Swapping side chains on a minibinder for TssJ

An arginine sits in a loop of this site on Paenalcaligenes TssJ, a type VI secretion system lipoprotein, offering a positive charge and a long stalk to lean against. Elsewhere the site presents valines along a strand and aromatic rings on a helix. All structures and binding effects here are computed, not measured, so they may be mistaken.

Target sequence: MKNTAKSRRYVLALFLSASAYCLSGCAATENQLAIPYAIQLVGTADQNLTQQNQAAPLQITVFQLRAADRFEAADYFGLVQQPQQVLGDQLLGHEAVVVEPEQKQWVSSSGDVNARYVGVVAGYRDLNQSQWRLVMPLPEAKKTNIYKFWQFSPKQAEVRVVLTRQGLQLDSSF

Starting binder, 69 residues: MIVNLVKYKGYYYLWVWAINKKGDPYPEFQFKLDKNGKLVYDLPEDYSEEEYKEAYKKAKEAFKEEVSK

This is the structural model for those sequences.
């Protein structure tokens, strides 16, 4: 009696051809096309100076955006007090954190497939003399290779934003 | 006058934005309160006592409203 007769049955269960096309189906990672990100906010010893040259805490509000034009056109109070009214359907999410002088804070998200930009605003005491607004394009959420200019840690894009005396600044040495 | 409150990591941070004589909003006061509403610090500034008391009163009102949610 031959054992191999039994073996052939599970061999034919070789939907290996199904497995092969399943490799393409694993590209149904469209649910994984959302780009996770993390922003490190780096407080400084001279951030947000008072009239007595003391550094002060900053409210930092981070916006996940479908488009940036309304974000770039809005004033600080509209963005912070009435973000949904100001940004409408371009707003995908927002979060406020506080950074005290010389502190570091992380803001992260698993992402949104519709997100194209991250906006950052900072409540500097002198909005007119500070770079209180920053916008950063996200890598494309589609799986096309055209926009693979980013270096990631596994599974997230990372940026560093320094809260300087003059405002928000991307850290080019990050 | 706009009061902006952020609850963050067990503290309440408040910014009291005033309107200057030109009609522009200006962030004149900042407070940090603990979970019980006790002042942890404010920033040292040369303010009139009356301006400070009004701003602090509005900050405490915003705190009480927030914790009552």
């Amino acid at each position: 009696m031959k054992n191999t007769a039994k073996s052939r049955r599970y061999v034919l269960a070789l939907f290996l051809s199904a497995s092969a096309y399943c490799l393409s189906g694993c590209a149904a990672t469209e649910n994984q096309l959302a780009i996770p990100y993390a922003i490190q906010l780096v407080g400084t010893a001279d951030q947000n100076l008072t009239q007595q040259n003391q550094a002060a805490p900053l409210q930092i509000t981070v916006f996940q955006l479908r488009a940036a034009d309304r974000f770039e056109a809005a004033d600080y109070f509209g963005l912070v007090q009435q973000p949904q009214q100001v940004l409408g359907d371009q707003l995908l999410g927002h979060e406020a954190v506080v950074v005290e002088p010389e502190q570091k804070q992380w803001v992260s998200s698993s992402g949104d497939v519709n997100a194209r930009y991250v906006g950052v605003v900072a409540g500097y005491r002198d909005l007119n003399q500070s770079q209180w607004r920053l916008v950063m394009p996200l890598p494309e959420a589609k799986k096309t290779n055209i926009y693979k200019f980013w270096q990631f840690s596994p599974k997230q894009a990372e940026v560093r934003v320094v809260l300087t005396r003059q405002g928000l600044q991307l850290d080019s040495s990050f | 006058m706009i009061v902006n409150l952020v609850k963050y990591k067990g503290y309440y941070y408040l910014w009291v934005w005033a309107i200057n004589k030109k009609g522009d909003p200006y962030p004149e006061f900042q407070f940090k309160l603990d979970k019980n509403g006790k002042l942890v610090y404010d920033l040292p500034e040369d303010y009139s006592e009356e301006e400070y008391k009004e701003a602090y009163k509005k900050a405490k009102e915003a705190f009480k409203e927030e914790v009552s949610k």

Each variant is built on the incumbent, the best design so far. Swaps are always in the binder, and every residue mentioned from position 48 upward is the target's.

1. With Leu43 to Asn, predicted binding worsens sharply. The leucine, on the binder's fourth strand, rests against target Ala56 and Pro57, whereas asparagine only grazes the area. A polar amide is probably a poor cover for this nonpolar patch. The starting design stays.

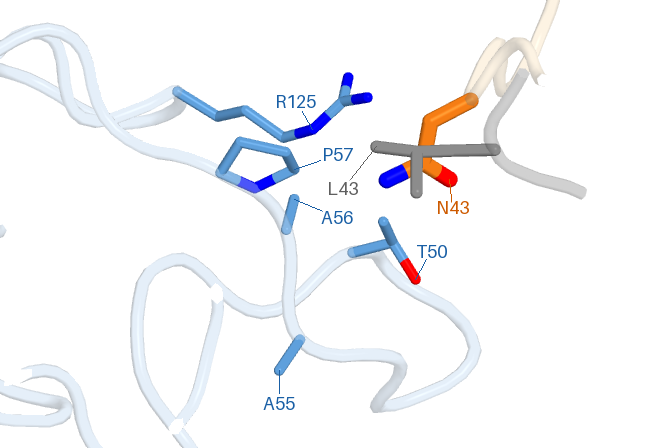
Leu43 to Asn near target Ala56, Pro57 and Arg125, with the old side chain gray, the new one orange and target residues blue. Each close-up shows one of several predicted models, with close polar atoms joined by dashes; some don't hold up in repeat predictions, and the text doesn't count them.

2. With Ile2 to Thr, Tyr8 to Leu and Pro25 to Asn, modelled engagement likely fades a great deal. In the incumbent, Ile2 and Pro25 touch target Phe77, while Tyr8 lies over Val97 and Val98 and hydrogen-bonds to Gln105. The variant cannot be placed reliably and is dropped. Reduced nonpolar surface may be why, but no single swap can be blamed.

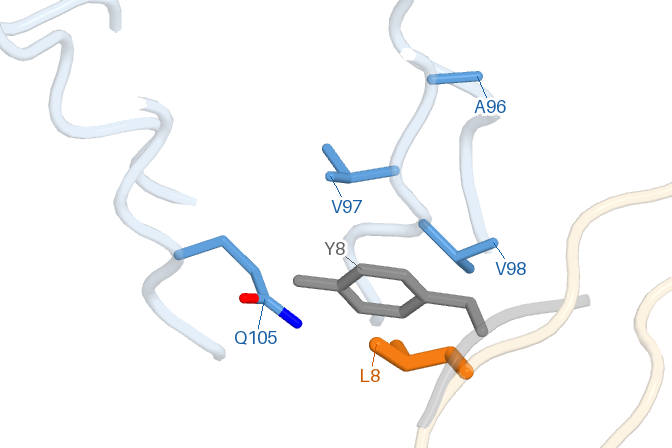
Tyr8 to Leu, with target Val97, Val98 and Gln105.

3. The way I see it, Ile2 to Lys, Tyr26 to Phe and Asp46 to Glu together are a predicted loss for binding. Lys2 still reaches target Phe77, and positions 26 and 46 remain marginal, but binder Gln30 loses its hydrogen bond to Arg125. A charge beside the phenyl ring may be unwelcome, though that is not isolated here. The trio is discarded.

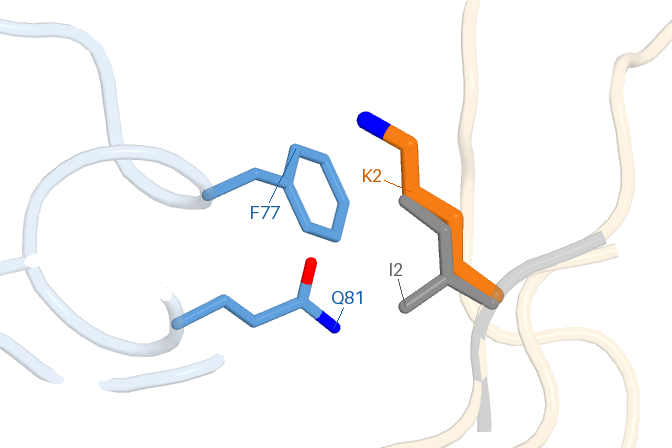
Ile2 to Lys beside target Phe77 and Gln81.

4. The Ile2 to Leu variant is predicted to bind about the same. Either side chain meets target Phe77 from the first strand, suggesting that the exact branching matters little. Ile2 stays.

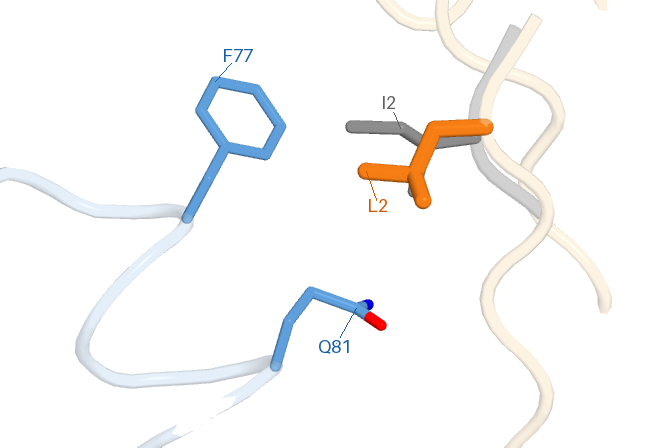
Ile2 to Leu beside target Phe77 and Gln81.

5. Computed binding improves with Asp46 to Glu alone. The loop aspartate only brushes target Gln52, and glutamate has no lasting partner, so local contacts don't explain the gain. Elsewhere, binder Ile2 and Val3 pick up Gln81 and Trp17 reaches Gly123, while Asn4 lets go of Gln59. This becomes the incumbent, and it suggests that variant 3 suffers from its other swaps.

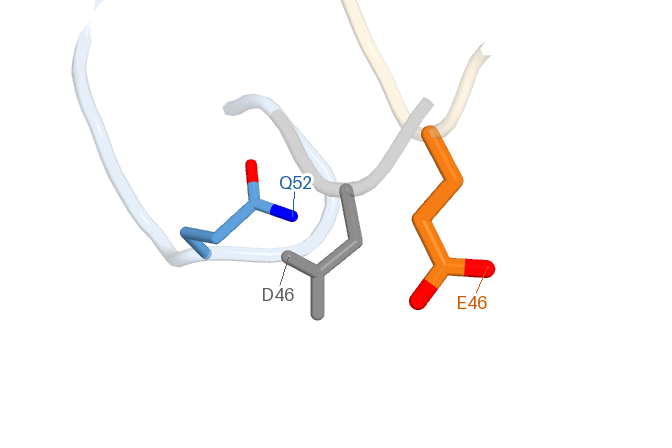
Asp46 to Glu, with target Gln52.

6. With Asn4 to Glu, predicted engagement likely fades steeply. Both side chains hydrogen-bond to target Gln81, but binder Val3 loses its backbone bond there and Trp15 leaves Leu58. My guess is that the longer, charged residue unsettles the first strand against the target helix. Asn4 is retained.

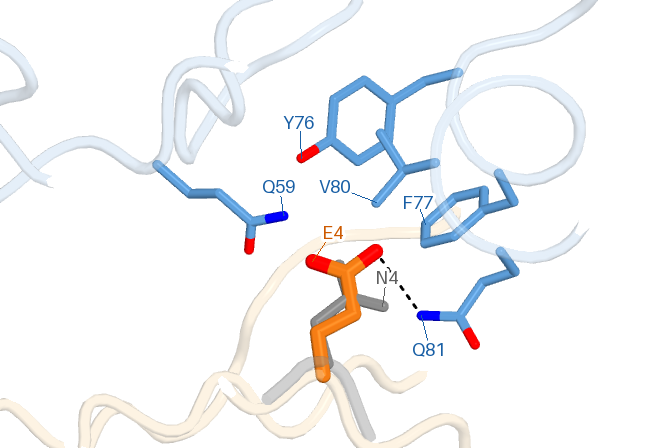
Asn4 to Glu among target Gln59, Phe77 and Gln81.

7. I read Tyr8 to His, Tyr13 to Phe and Tyr26 to Leu as a non-event for predicted binding. His8 gives up target Val97 and Gln105 but bonds to the Val98 backbone. Phe13, lacking a hydroxyl, trades a hydrogen bond to Glu100 for packing against Pro57 and Glu100, and Leu26 finds no steady partner. Gains and losses may cancel, and the incumbent stands.

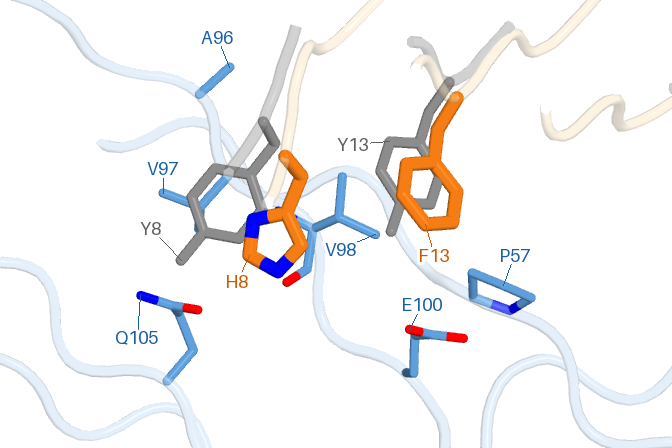
Tyr8 to His and Tyr13 to Phe, with target Pro57, Val98, Glu100 and Gln105.

8. The Pro27 to Gln variant binds better in the model. Proline, on the third strand, just leans on target Arg125. Glutamine keeps that contact, hydrogen-bonds to Asn48 and the Gly123 backbone, and pairs backbone to backbone with Arg125. Binder Trp15 also gains a bond to the Pro57 backbone. Proline has neither a backbone NH nor a polar side chain, so glutamine plausibly satisfies this target loop more fully. Gln27 is carried forward.

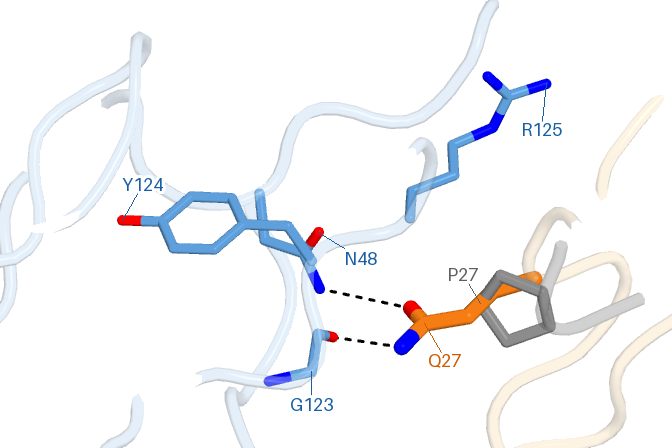
Pro27 to Gln, with target Asn48, Gly123 and Arg125.

9. Predicted binding holds with Glu45 to Asp. The shorter loop residue loses target Thr50 but preserves the salt bridge to Arg125 and the bond to the Gln51 backbone. Either acid seems to have enough reach, and Glu45 stays.

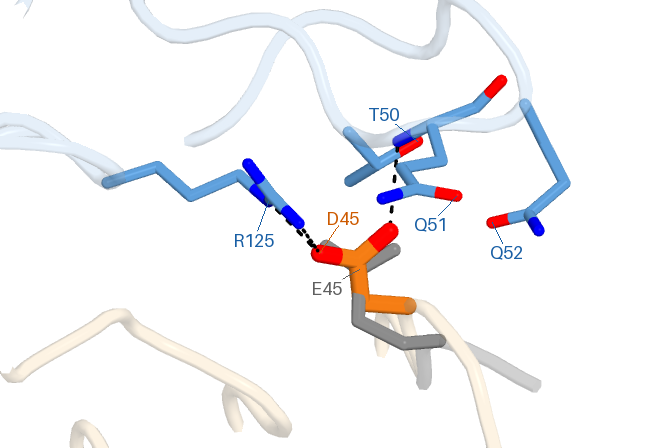
Glu45 to Asp near target Thr50, Gln51 and Arg125.

10. With Glu46 to Arg, computed engagement likely remains steady. Glutamate merely skims target Gln52 and arginine settles on nothing, which may be why reversing the charge is tolerated. The incumbent keeps Glu46.

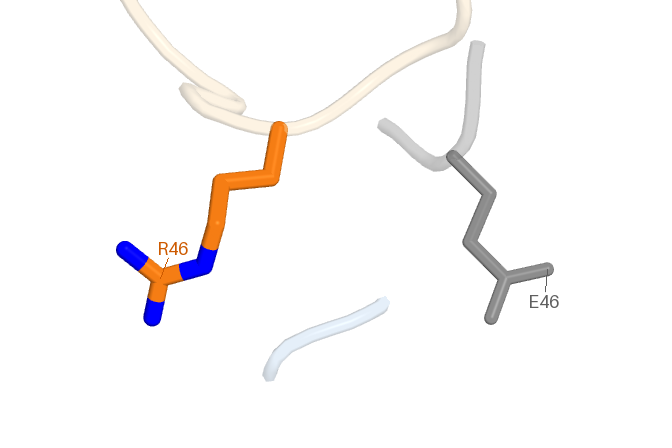
Glu46 to Arg, with the old binder laid onto the new pose and no target residue near enough to draw.

11. To my eye, Lys9 to Ser is a non-event for modelled binding. The loop lysine's hydrogen bond to target Gln105 disappears, so it is presumably worth little, as is common where water competes. Lys9 remains.

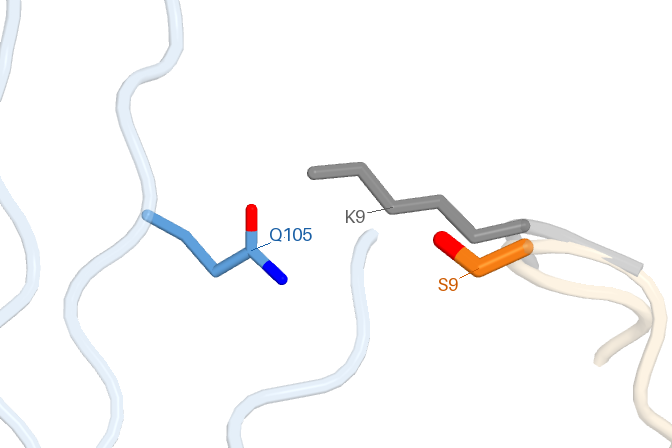
Lys9 to Ser, with target Gln105.

12. The variant combining Val6 to Ala, Trp17 to Met and Gln27 to Lys is predicted to bind far worse. In the incumbent, Val6 touches target Gln59 and Val98, Trp17 spans Tyr76, Phe77, Gly123 and Leu127, and Gln27 holds its hydrogen-bond network. No dependable pose emerges afterward. Shrinking two nonpolar side chains while replacing the amide probably removes too much at once, and the variant is set aside.

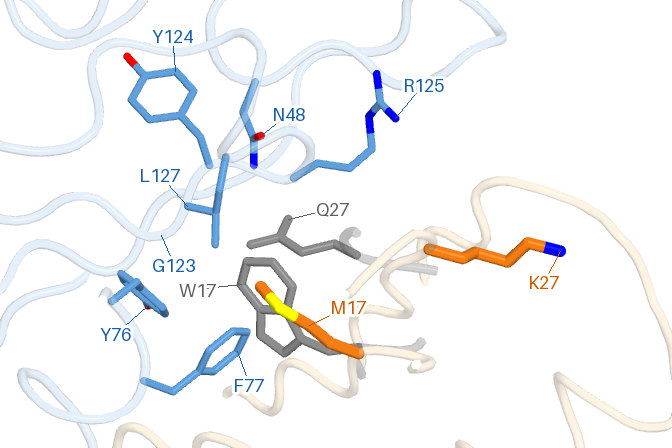
Trp17 to Met and Gln27 to Lys, with target Asn48, Tyr76, Phe77 and Arg125.

13. With Tyr8 to Trp, Tyr13 to Trp and Tyr26 to Ile, predicted binding improves. The tryptophans cover the same residues around target Val98 as the tyrosines, without the hydrogen bonds to Gln105 and Glu100. Binder Lys32 also loses its salt bridge to Glu100, while Ile26 touches Asp126 as well as Arg125. Broader packing may outweigh the polar losses, though the credit can't be divided. All three swaps join the incumbent.

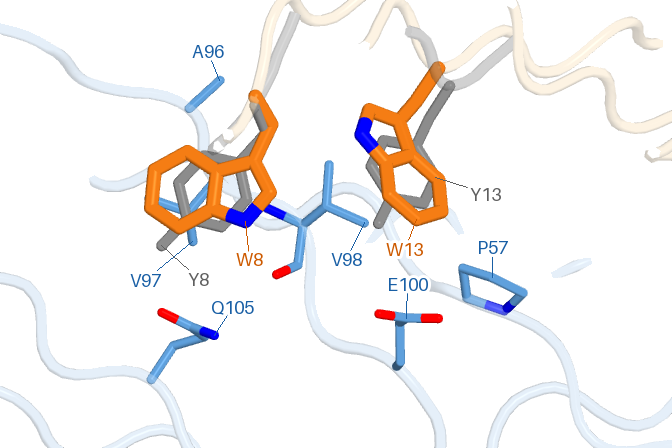
Tyr8 to Trp and Tyr13 to Trp, with target Pro57, Val97, Val98 and Glu100.

14. With Trp13 to Tyr, Trp17 to Phe and Ile26 to Lys, modelled engagement likely fades. Tyr13 regains its bond to target Glu100, but Phe17 keeps only Phe77, and Lys26 holds neither Arg125 nor Asp126. Binder Gln27 loses its hydrogen bonds too. The smaller ring and a positive charge near the arginine are both suspects. The incumbent is unchanged.

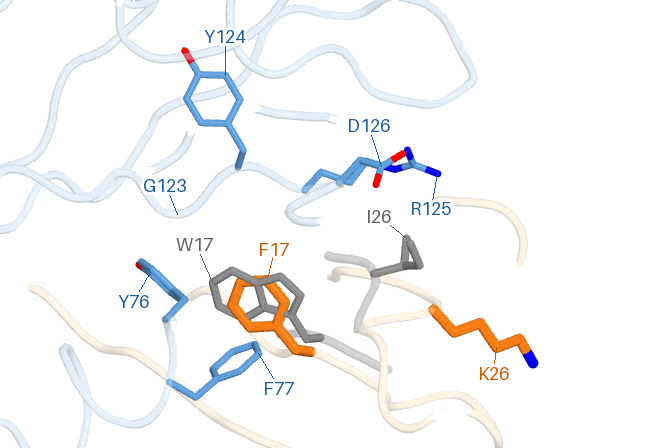
Trp17 to Phe and Ile26 to Lys, with target Tyr76, Phe77, Arg125 and Asp126.

15. As I see it, Gln30 to Leu, Tyr41 to Trp and Glu46 to Asp amount to a non-event for predicted binding. Previously glancing positions now make contact, Leu30 and Trp41 with target Pro57 and Asp46 with Gln52. These contacts don't explain the flat result, although undoing variant 5 could mask a gain. None is kept.

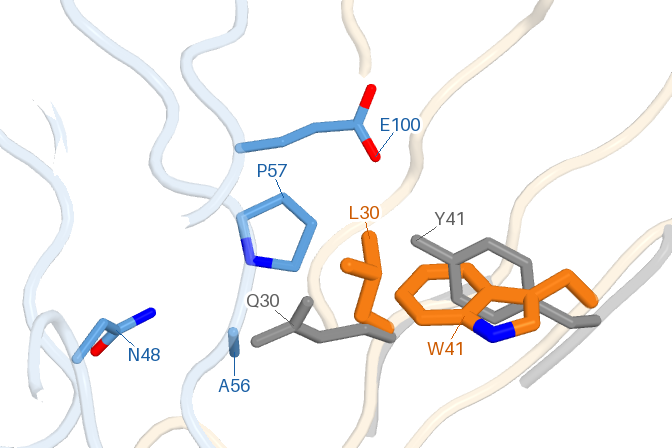
Gln30 to Leu and Tyr41 to Trp near target Ala56, Pro57 and Glu100.

The best design overall is variant 13, carrying Tyr8 to Trp, Tyr13 to Trp, Tyr26 to Ile, Pro27 to Gln and Asp46 to Glu. It is predicted to bind far better than the start, with a confidently modelled interface.

Final sequence: MIVNLVKWKGYYWLWVWAINKKGDPIQEFQFKLDKNGKLVYDLPEEYSEEEYKEAYKKAKEAFKEEVSK

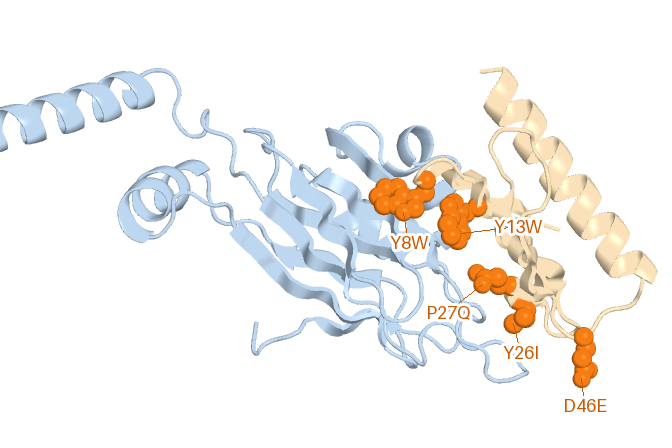
The final complex, with the target pale blue, the binder pale orange and side chains that differ from the start as orange spheres.

For this target, the predictions favor broad nonpolar cover. That means large aromatics at binder positions 8, 13 and 15 around target Val98, tryptophan at 17 against Tyr76 and Phe77, isoleucine or leucine at 2, and leucine at 43 on Ala56. Around target Arg125, they favor a hydrogen-bonding glutamine at binder position 27 and accept either acid at 45, with isoleucine at 26 supported only as part of a group. Position 9 tolerates serine, and 46 does about equally well with glutamate or arginine.

They argue against asparagine at binder position 43 and glutamate at 4. Less directly, since the evidence comes from combined swaps, they discourage shrinking Val6 or Trp17, placing polar residues at 2 and 25 beside target Phe77, and putting lysine at 26 or 27 next to the target's arginine.